The target is the transcriptional regulator MraZ.

Target sequence: MFIGEYQHSLDSKNRIIVPSKLREGLGEKFIISKGLDGCLYAYPIDEWQKFEEKLKNLPLTNRDARAFVRFFVAGATEVETDKQGRGLIPANLREYAGIEKEIVTIGALNKVEIWSKEKWESYNESDIDFDSIADKMGDLGI

Starting binder sequence: GKHRIEIERTPDGDRARVIARLFDLDADDREVFTVRLRGPASLISDRVLRAMEEAAKSPRPVWFLFALAFALDELGVRVSFSAN

Predicted complex (target, then binder):
Amino acid sequence: MFIGEYQHSLDSKNRIIVPSKLREGLGEKFIISKGLDGCLYAYPIDEWQKFEEKLKNLPLTNRDARAFVRFFVAGATEVETDKQGRGLIPANLREYAGIEKEIVTIGALNKVEIWSKEKWESYNESDIDFDSIADKMGDLGI
Amino acid sequence: GKHRIEIERTPDGDRARVIARLFDLDADDREVFTVRLRGPASLISDRVLRAMEEAAKSPRPVWFLFALAFALDELGVRVSFSAN
């Protein structure tokens, strides 16, 4: 279970230094993907496999179901960290999340979220909870 | 949008079930998508039902119903879907 908020930065090579309290749970290899609300999700391998199985069970004859799957899977990549807990965040994911240097890493129960500091401060002053997620879905109603 | 949604919540002790059926008004009111929730009644609140109603008004109702359902699944609500 991941909890906590960690304000930090990418290094000059665009690597996250995983906060020490999150390292054991994420492991040396984890999956990073696009997240809802313009952040990134970081999943331990076993949690990603559970999420992937749920995506596979969507009614894939529906075009919105395929778009939902593609949103998470197409840009997903495995990140391997070094001994200091550093892992590269790919450019396409940094672009999606608006990440340049300053980030906020959030424990989100079964996964970790990685936000640009600017987006975190501008759009979400409340803690992430279920009611907040539901409200944000309405705001993203495109 | 061009959709309407019918939501039925059935209490079951400290748990609840929801069936939410989405209909396409432009396709002769045909049912196009169904979300089923089962879990703790405290998690399947009136706010959740209202979020489903708002999702139906969006340009991408099925996408937002998936997003809402996956958020609920992370909290321990069992979720299933069907589409036409």
């Amino acid at each position: 279970m991941f909890i906590g908020e960690y304000q930090h930065s990418l290094d000059s090579k665009n690597r996250i230094i995983v906060p020490s309290k999150l390292r054991e749970g994420l492991g040396e290899k984890f999956i990073i993907s696009k997240g809802l609300d313009g952040c990134l999700y970081a999943y331990p391998i076993d949690e990603w496999q559970k999420f992937e199985e749920k995506l596979k069970n969507l009614p894939l004859t529906n075009r919105d179901a395929r778009a939902f799957v593609r949103f998470f899977v197409a840009g997903a990549t495995e990140v391997e960290t070094d001994k200091q807990g550093r892992g590269l965040i790919p450019a396409n994911l940094r672009e999606y999340a608006g990440i340049e240097k300053e980030i906020v890493t959030i424990g989100a129960l079964n996964k970790v979220e990685i936000w640009s500091k600017e987006k975190w401060e501008s759009y979400n002053e409340s803690d992430i909870d279920f009611d907040s997620i539901a409200d944000k879905m309405g705001d993203l109603g495109i | 949008g061009k959709h309407r949604i019918e939501i039925e919540r059935t209490p079951d002790g400290d748990r609840a079930r929801v069936i939410a059926r989405l209909f396409d008004l432009d396709a002769d009111d045909r049912e196009v998508f169904t979300v089923r929730l089962r879990g703790p009644a405290s998690l399947i609140s009136d706010r959740v039902l209202r979020a489903m109603e708002e999702a139906a008004k969006s340009p991408r109702p099925v996408w937002f119903l998936f997003a809402l359902a996956f958020a609920l699944d992370e909290l321990g609500v069992r979720v299933s879907f069907s589409a036409n």

All structures and binding outcomes here are computed predictions, untested by experiment.

## Candidate 1

Q: What's the binding verdict on binder phenylalanine 66 to isoleucine?

A: Very favorable: predicted binding is much stronger, and this becomes the baseline. In the binder's second helix, Phe66 lies against target Leu58, Pro59, Ala65 and Phe68, and isoleucine keeps all but Pro59. The pose shifts, bringing binder Phe33 onto target Pro59 and binder Ala67 onto target Phe68. The smaller hydrophobic side chain may let the helix seat better.

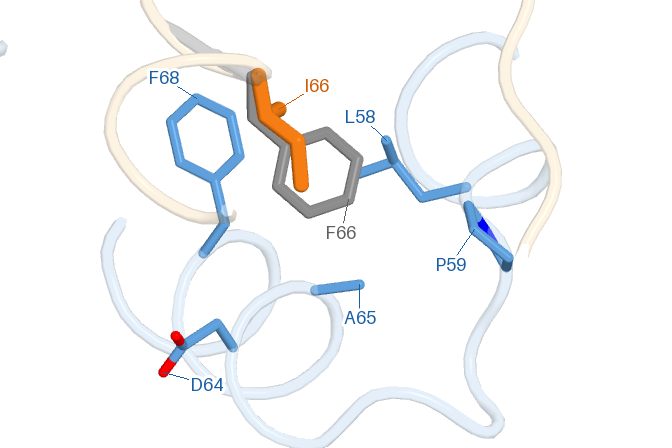
Phenylalanine 66 (gray) to isoleucine (orange), with target Leu58, Pro59, Ala65 and Phe68 in blue. These views use one predicted model apiece and draw its polar contacts as dashes; the text counts only contacts that most of the models share.

## Candidate 2

Q: Is binder phenylalanine 70 to serine worth pursuing?

A: No, it is predicted to bind far worse. From the second helix, Phe70 reaches target Phe51, Lys54, Leu55, Leu58 and Phe68, whereas serine only grazes Phe68. New contacts elsewhere apparently cannot make up for uncovering this largely hydrophobic patch.

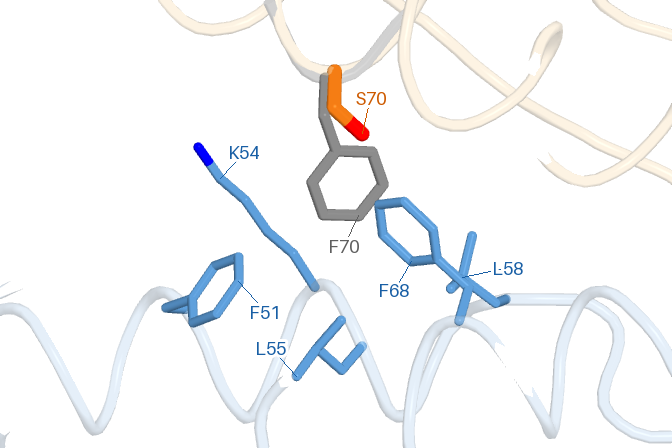
Phenylalanine 70 to serine, with target Phe51, Leu55 and Phe68.

## Candidate 3

Q: Does binder isoleucine 66 to lysine improve or worsen binding?

A: It greatly worsens predicted binding. Isoleucine nestles against target Leu58, Ala65 and Phe68, while the lysine variant cannot be placed reliably. Burying a charge among these nonpolar residues is probably costly.

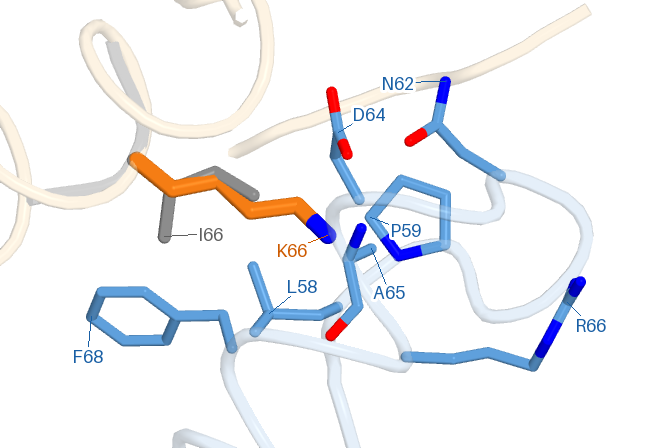
Isoleucine 66 to lysine, overlaid on the baseline pose beside target Leu58, Ala65 and Phe68.

## Candidate 4

Q: What's the verdict on binder glutamate 74 to alanine together with alanine 83 to methionine?

A: Very unfavorable: modelled binding is much weaker. Ala74, in the second helix, loses the salt bridge to target Lys111. Met83, in the fourth strand, keeps target Pro59 and adds Asn62, while binder Trp63 trades target Phe71 for Asp64. The lost bridge is a plausible cause, but neither mutation is tested alone.

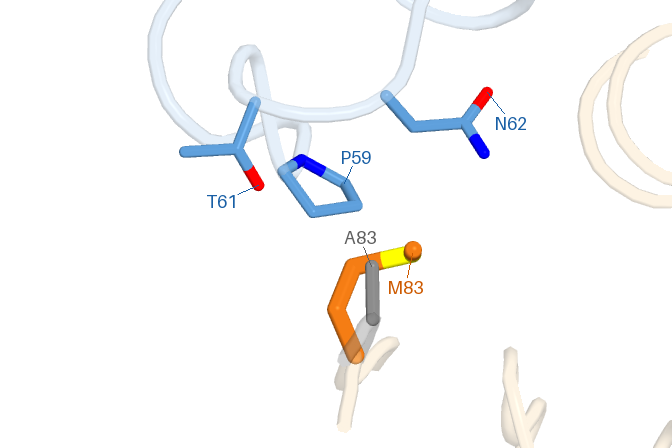
Alanine 83 to methionine, with target Pro59, Thr61 and Asn62.

## Candidate 5

Q: Is binder phenylalanine 70 to valine worth pursuing?

A: No, its computed binding is far worse. Valine retains target Phe68 but loses Phe51, Lys54, Leu55 and Leu58. Being hydrophobic seems insufficient here without the reach of the ring.

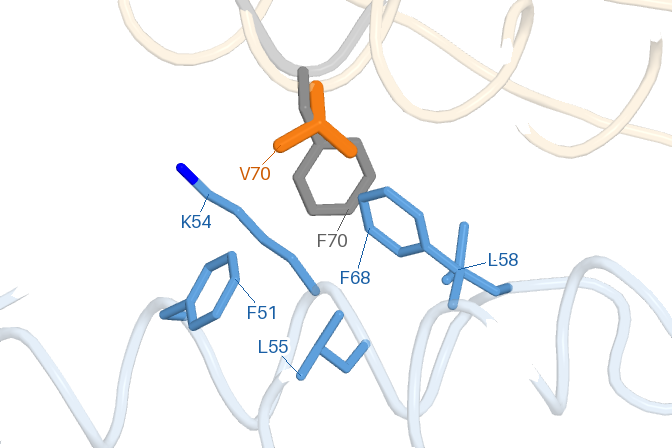
Phenylalanine 70 to valine, with target Phe51, Leu58 and Phe68.

## Candidate 6

Q: Does binder lysine 2 to arginine improve or worsen binding?

A: Neither; the prediction looks neutral, and the baseline stays. Although the pose shifts, this loop position keeps its positive charge and has no lasting target contact with either side chain.

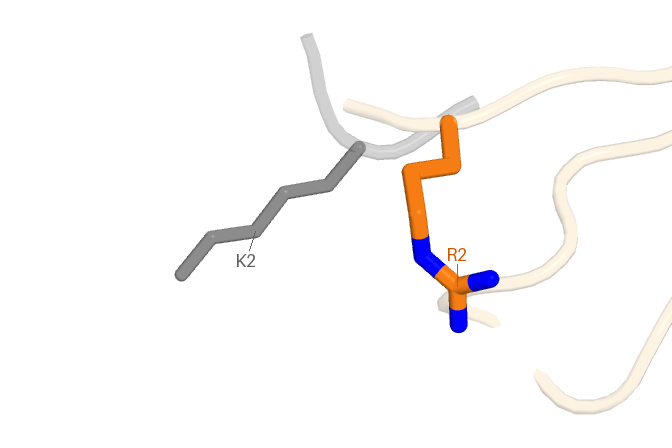
Lysine 2 to arginine, with no target residue near enough to draw.

## Candidate 7

Q: What's the binding verdict on binder alanine 71 to leucine?

A: Indifferent: no real change is predicted, so alanine stays. Ala71, in the second helix, just brushes target Met137. Leucine rests against both Met137 and Leu36, and binder Trp63 picks up target Asp64, yet the extra contacts bring no evident benefit.

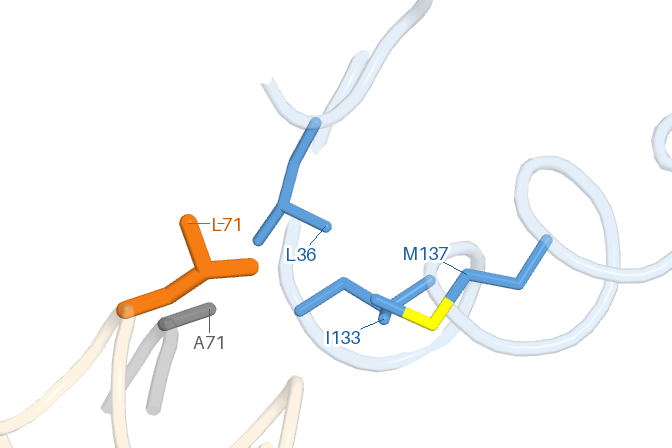
Alanine 71 to leucine, with target Leu36, Ile133 and Met137.

## Candidate 8

Q: Is binder isoleucine 66 to glutamate worth pursuing?

A: No, it is expected to bind far worse. Isoleucine's fit against target Leu58, Ala65 and Phe68 gives way to an uncertain pose. Together with the lysine result, this suggests that the site disfavors charge of either sign.

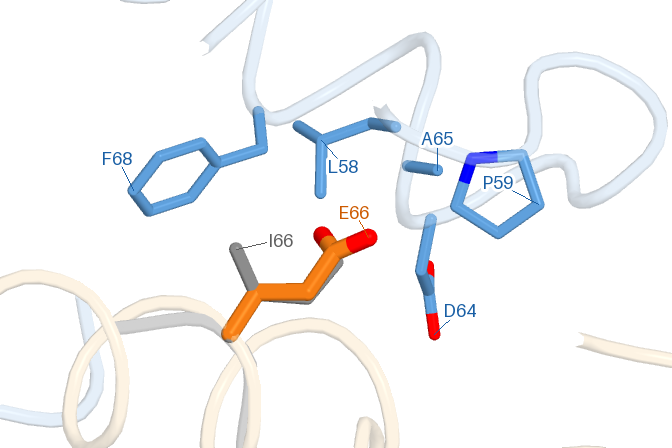
Isoleucine 66 to glutamate, overlaid on the baseline pose beside target Leu58, Ala65 and Phe68.

## Candidate 9

Q: Does binder isoleucine 66 to tyrosine improve or worsen binding?

A: It sharply worsens predicted binding. No dependable pose emerges, so tyrosine's contacts are unknown. Its ring and polar hydroxyl may fit poorly where isoleucine meets target Leu58, Ala65 and Phe68.

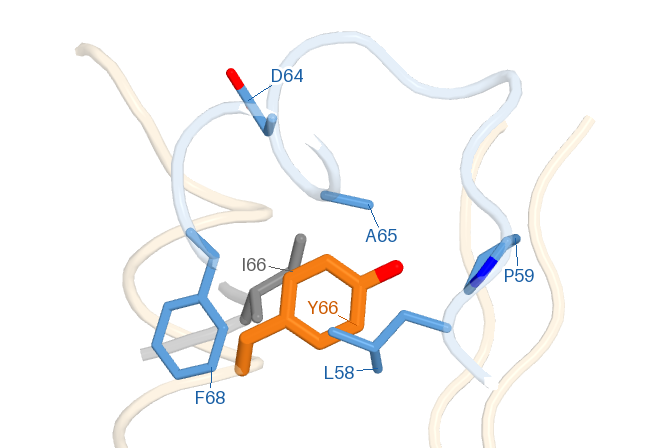
Isoleucine 66 to tyrosine, with target Leu58, Ala65 and Phe68.

## Candidate 10

Q: What's the verdict on binder isoleucine 66 to tryptophan?

A: Very unfavorable: computed binding is much weaker. The binder's placement is again uncertain. Phenylalanine, tyrosine and tryptophan all trail isoleucine, suggesting limited room beside target Leu58, Ala65 and Phe68.

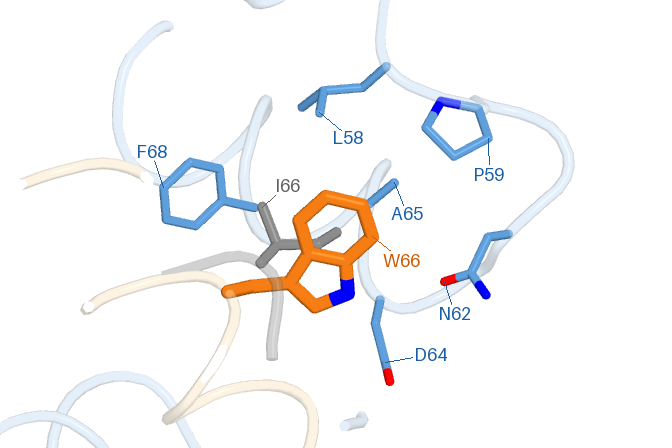
Isoleucine 66 to tryptophan, with target Leu58, Ala65 and Phe68.

## Candidate 11

Q: Is binder arginine 60 to tyrosine worth pursuing?

A: No, it is predicted to bind far worse. Arg60 forms a salt bridge from a binder loop to target Asp64, whereas tyrosine leans on target Ile142. Binder Ala51, Trp63 and Phe64 gain contacts with target Phe130, Met137 and Ala134, respectively, but these seem a poor exchange for the charge pair.

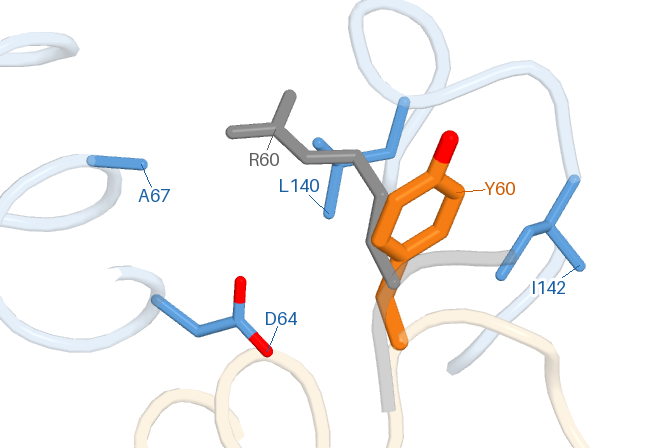
Arginine 60 to tyrosine, with target Asp64 and Ile142.

## Candidate 12

Q: Does binder arginine 60 to isoleucine improve or worsen binding?

A: It worsens modelled binding. Isoleucine makes only glancing contact with target Asp64 and cannot pair with its charge. Both replacements at this position remove the salt bridge, which points to its value.

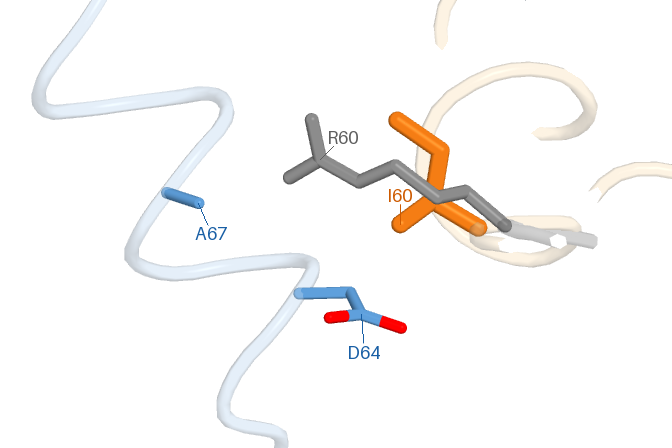
Arginine 60 to isoleucine, with target Asp64 and Ala67.

## Candidate 13

Q: What's the binding verdict on binder phenylalanine 64 to aspartate?

A: Favorable: predicted binding is stronger, and this becomes the baseline. Phe64, in the second helix, touches Met137, Gly138 and Ile142 at the target's C-terminal end. Aspartate holds no lasting contact, and the pose shifts. The binder may settle better without engaging that end, but the contacts alone do not explain the gain.

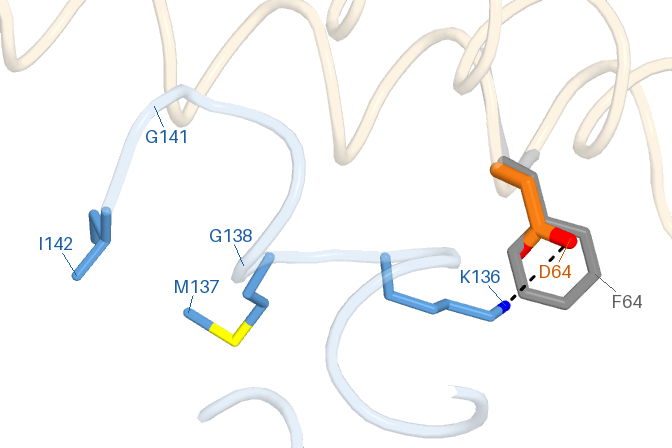
Phenylalanine 64 to aspartate, with target Met137, Gly138 and Ile142.

## Candidate 14

Q: Is binder arginine 47 to methionine worth pursuing?

A: Not for binding; the prediction is essentially unchanged, so arginine stays. In the baseline, Arg47 of the first helix lies against target Asp139. Methionine gives up that contact, which therefore seems to contribute little.

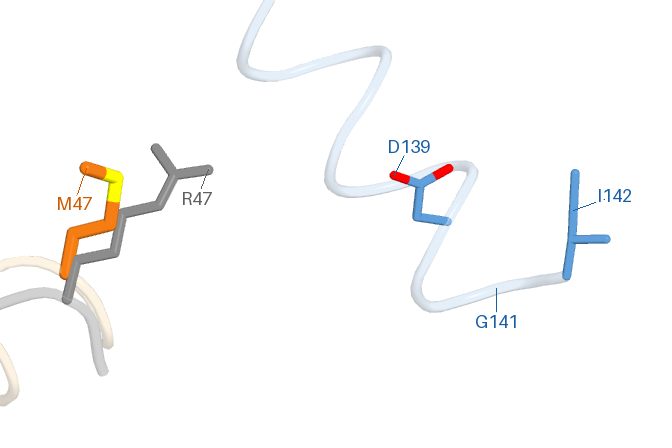
Arginine 47 to methionine, with target Asp139, Gly141 and Ile142.

## Candidate 15

Q: Does binder phenylalanine 33 to methionine improve or worsen binding?

A: It worsens predicted binding. Both side chains reach target Pro59 from the third strand, but binder Phe70 loses target Phe68 while binder Arg47 gains target Gly138. A flat ring may stack better on proline and help keep the neighboring interface in place.

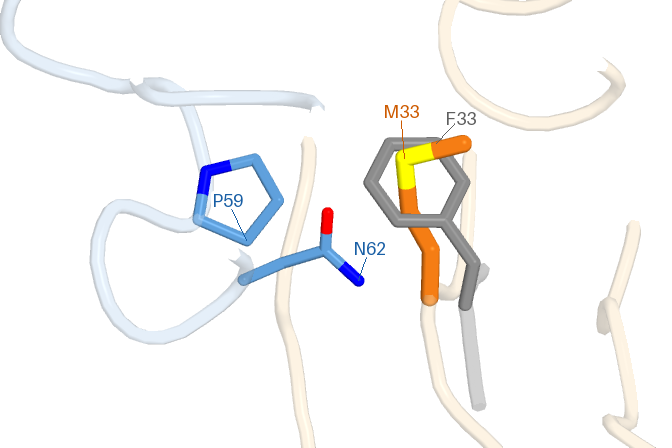
Phenylalanine 33 to methionine, with target Pro59 and Asn62.

## Candidate 16

Q: What's the verdict on binder alanine 51 to lysine?

A: Indifferent: computed binding hardly changes, and the baseline stays. Neither residue at this first-helix position engages the target consistently, so the added charge appears to find no partner.

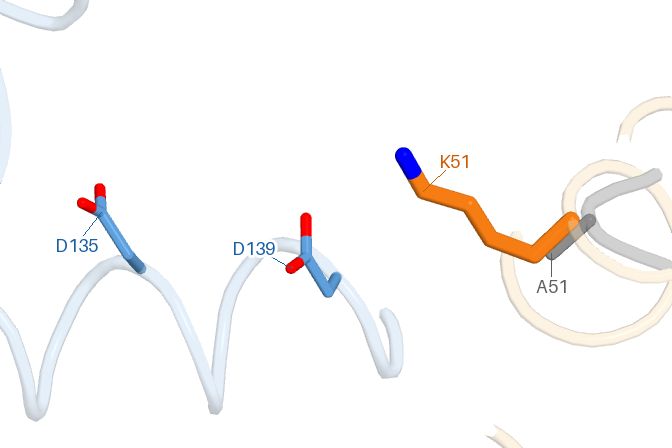
Alanine 51 to lysine, with target Asp135 and Asp139.

## Candidate 17

Q: Is binder valine 48 to isoleucine, combined with alanine 69 to glycine, worth pursuing?

A: Yes, it is predicted to bind better, and both mutations enter the baseline. Val48, in the first helix, skims target Leu140, while Ile48 has no persistent target contact. Position 69, in the second helix, has none before or after. The contacts do not explain the gain, and neither mutation can be credited alone.

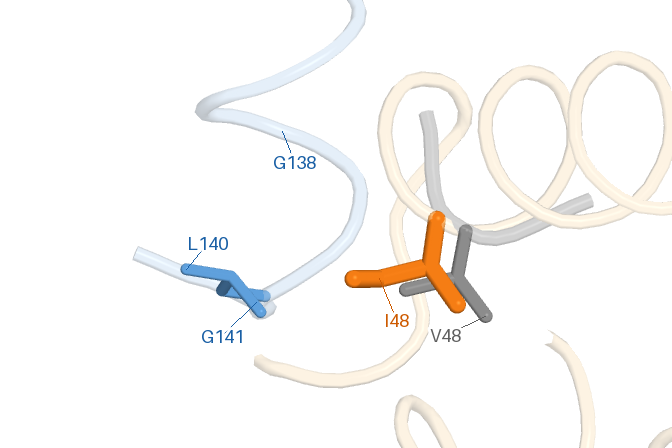
Valine 48 to isoleucine, with target Gly138, Leu140 and Gly141.

## Candidate 18

Q: Does binder phenylalanine 70 to arginine improve or worsen binding?

A: It greatly worsens modelled binding. Arginine keeps target Lys54 and Phe68 but loses Phe51, Leu55 and Leu58, and brings its positive charge close to that of Lys54. Binder Ala67 also loses target Phe68. Repulsion and lost packing probably outweigh a new salt bridge between binder Arg47 and target Asp135.

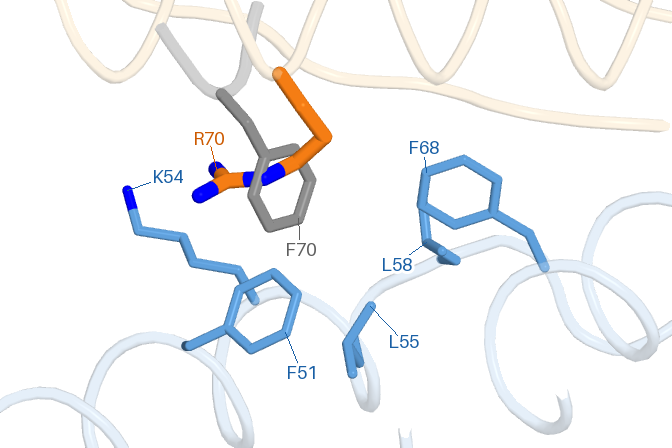
Phenylalanine 70 to arginine, with target Phe51, Lys54 and Phe68.

## Candidate 19

Q: What's the verdict on binder glutamate 54 to arginine together with leucine 68 to asparagine?

A: Indifferent: no real change in binding is predicted, and neither mutation is kept. Position 54, in the first helix, forms no stable target contact either way. In the second helix, Asn68 gives up only leucine's faint touch on target Asp139.

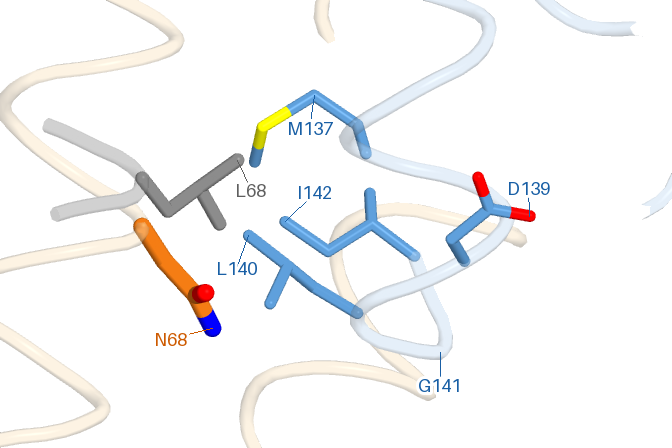
Leucine 68 to asparagine, with target Met137, Asp139 and Leu140.

## The best design and what MraZ favors

The best design is candidate 17, with far stronger predicted binding than the start and a confidently modelled interface. It carries valine 48 to isoleucine, phenylalanine 64 to aspartate, phenylalanine 66 to isoleucine and alanine 69 to glycine.

Final binder sequence: GKHRIEIERTPDGDRARVIARLFDLDADDREVFTVRLRGPASLISDRILRAMEEAAKSPRPVWDLIALGFALDELGVRVSFSAN

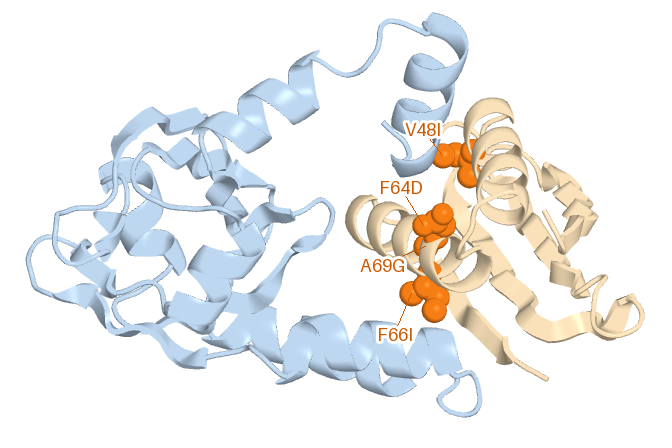
The final complex, with the target pale blue, the binder pale orange and side chains that differ from the start as orange spheres.

The predictions favor a binder whose second helix covers the hydrophobic surface around target Leu58 and Phe68. Binder position 66 does best with compact, nonpolar isoleucine, and position 70 with the broad ring of phenylalanine. Binder Trp63 extends the cover to target Leu36, Ala67 and Phe71, although it is never varied. From the strands, binder Phe33, Phe81 and Ala83 gather around target Pro59, with phenylalanine preferred over methionine at 33.

Salt bridges border this core, joining binder Arg60 to target Asp64, binder Asp73 to target Lys54, and binder Glu74 to target Lys111. The case for Arg60 is clearest, since Glu74 changes only alongside another mutation and Asp73 is untested.

Contacts with the target's C-terminal end earn little in these models, and binder position 64 does better with aspartate than with a phenylalanine that touches it. Above all, the predictions favor avoiding charged or aromatic residues at binder position 66, small or positively charged residues at 70, and loss of the positive charge at 60.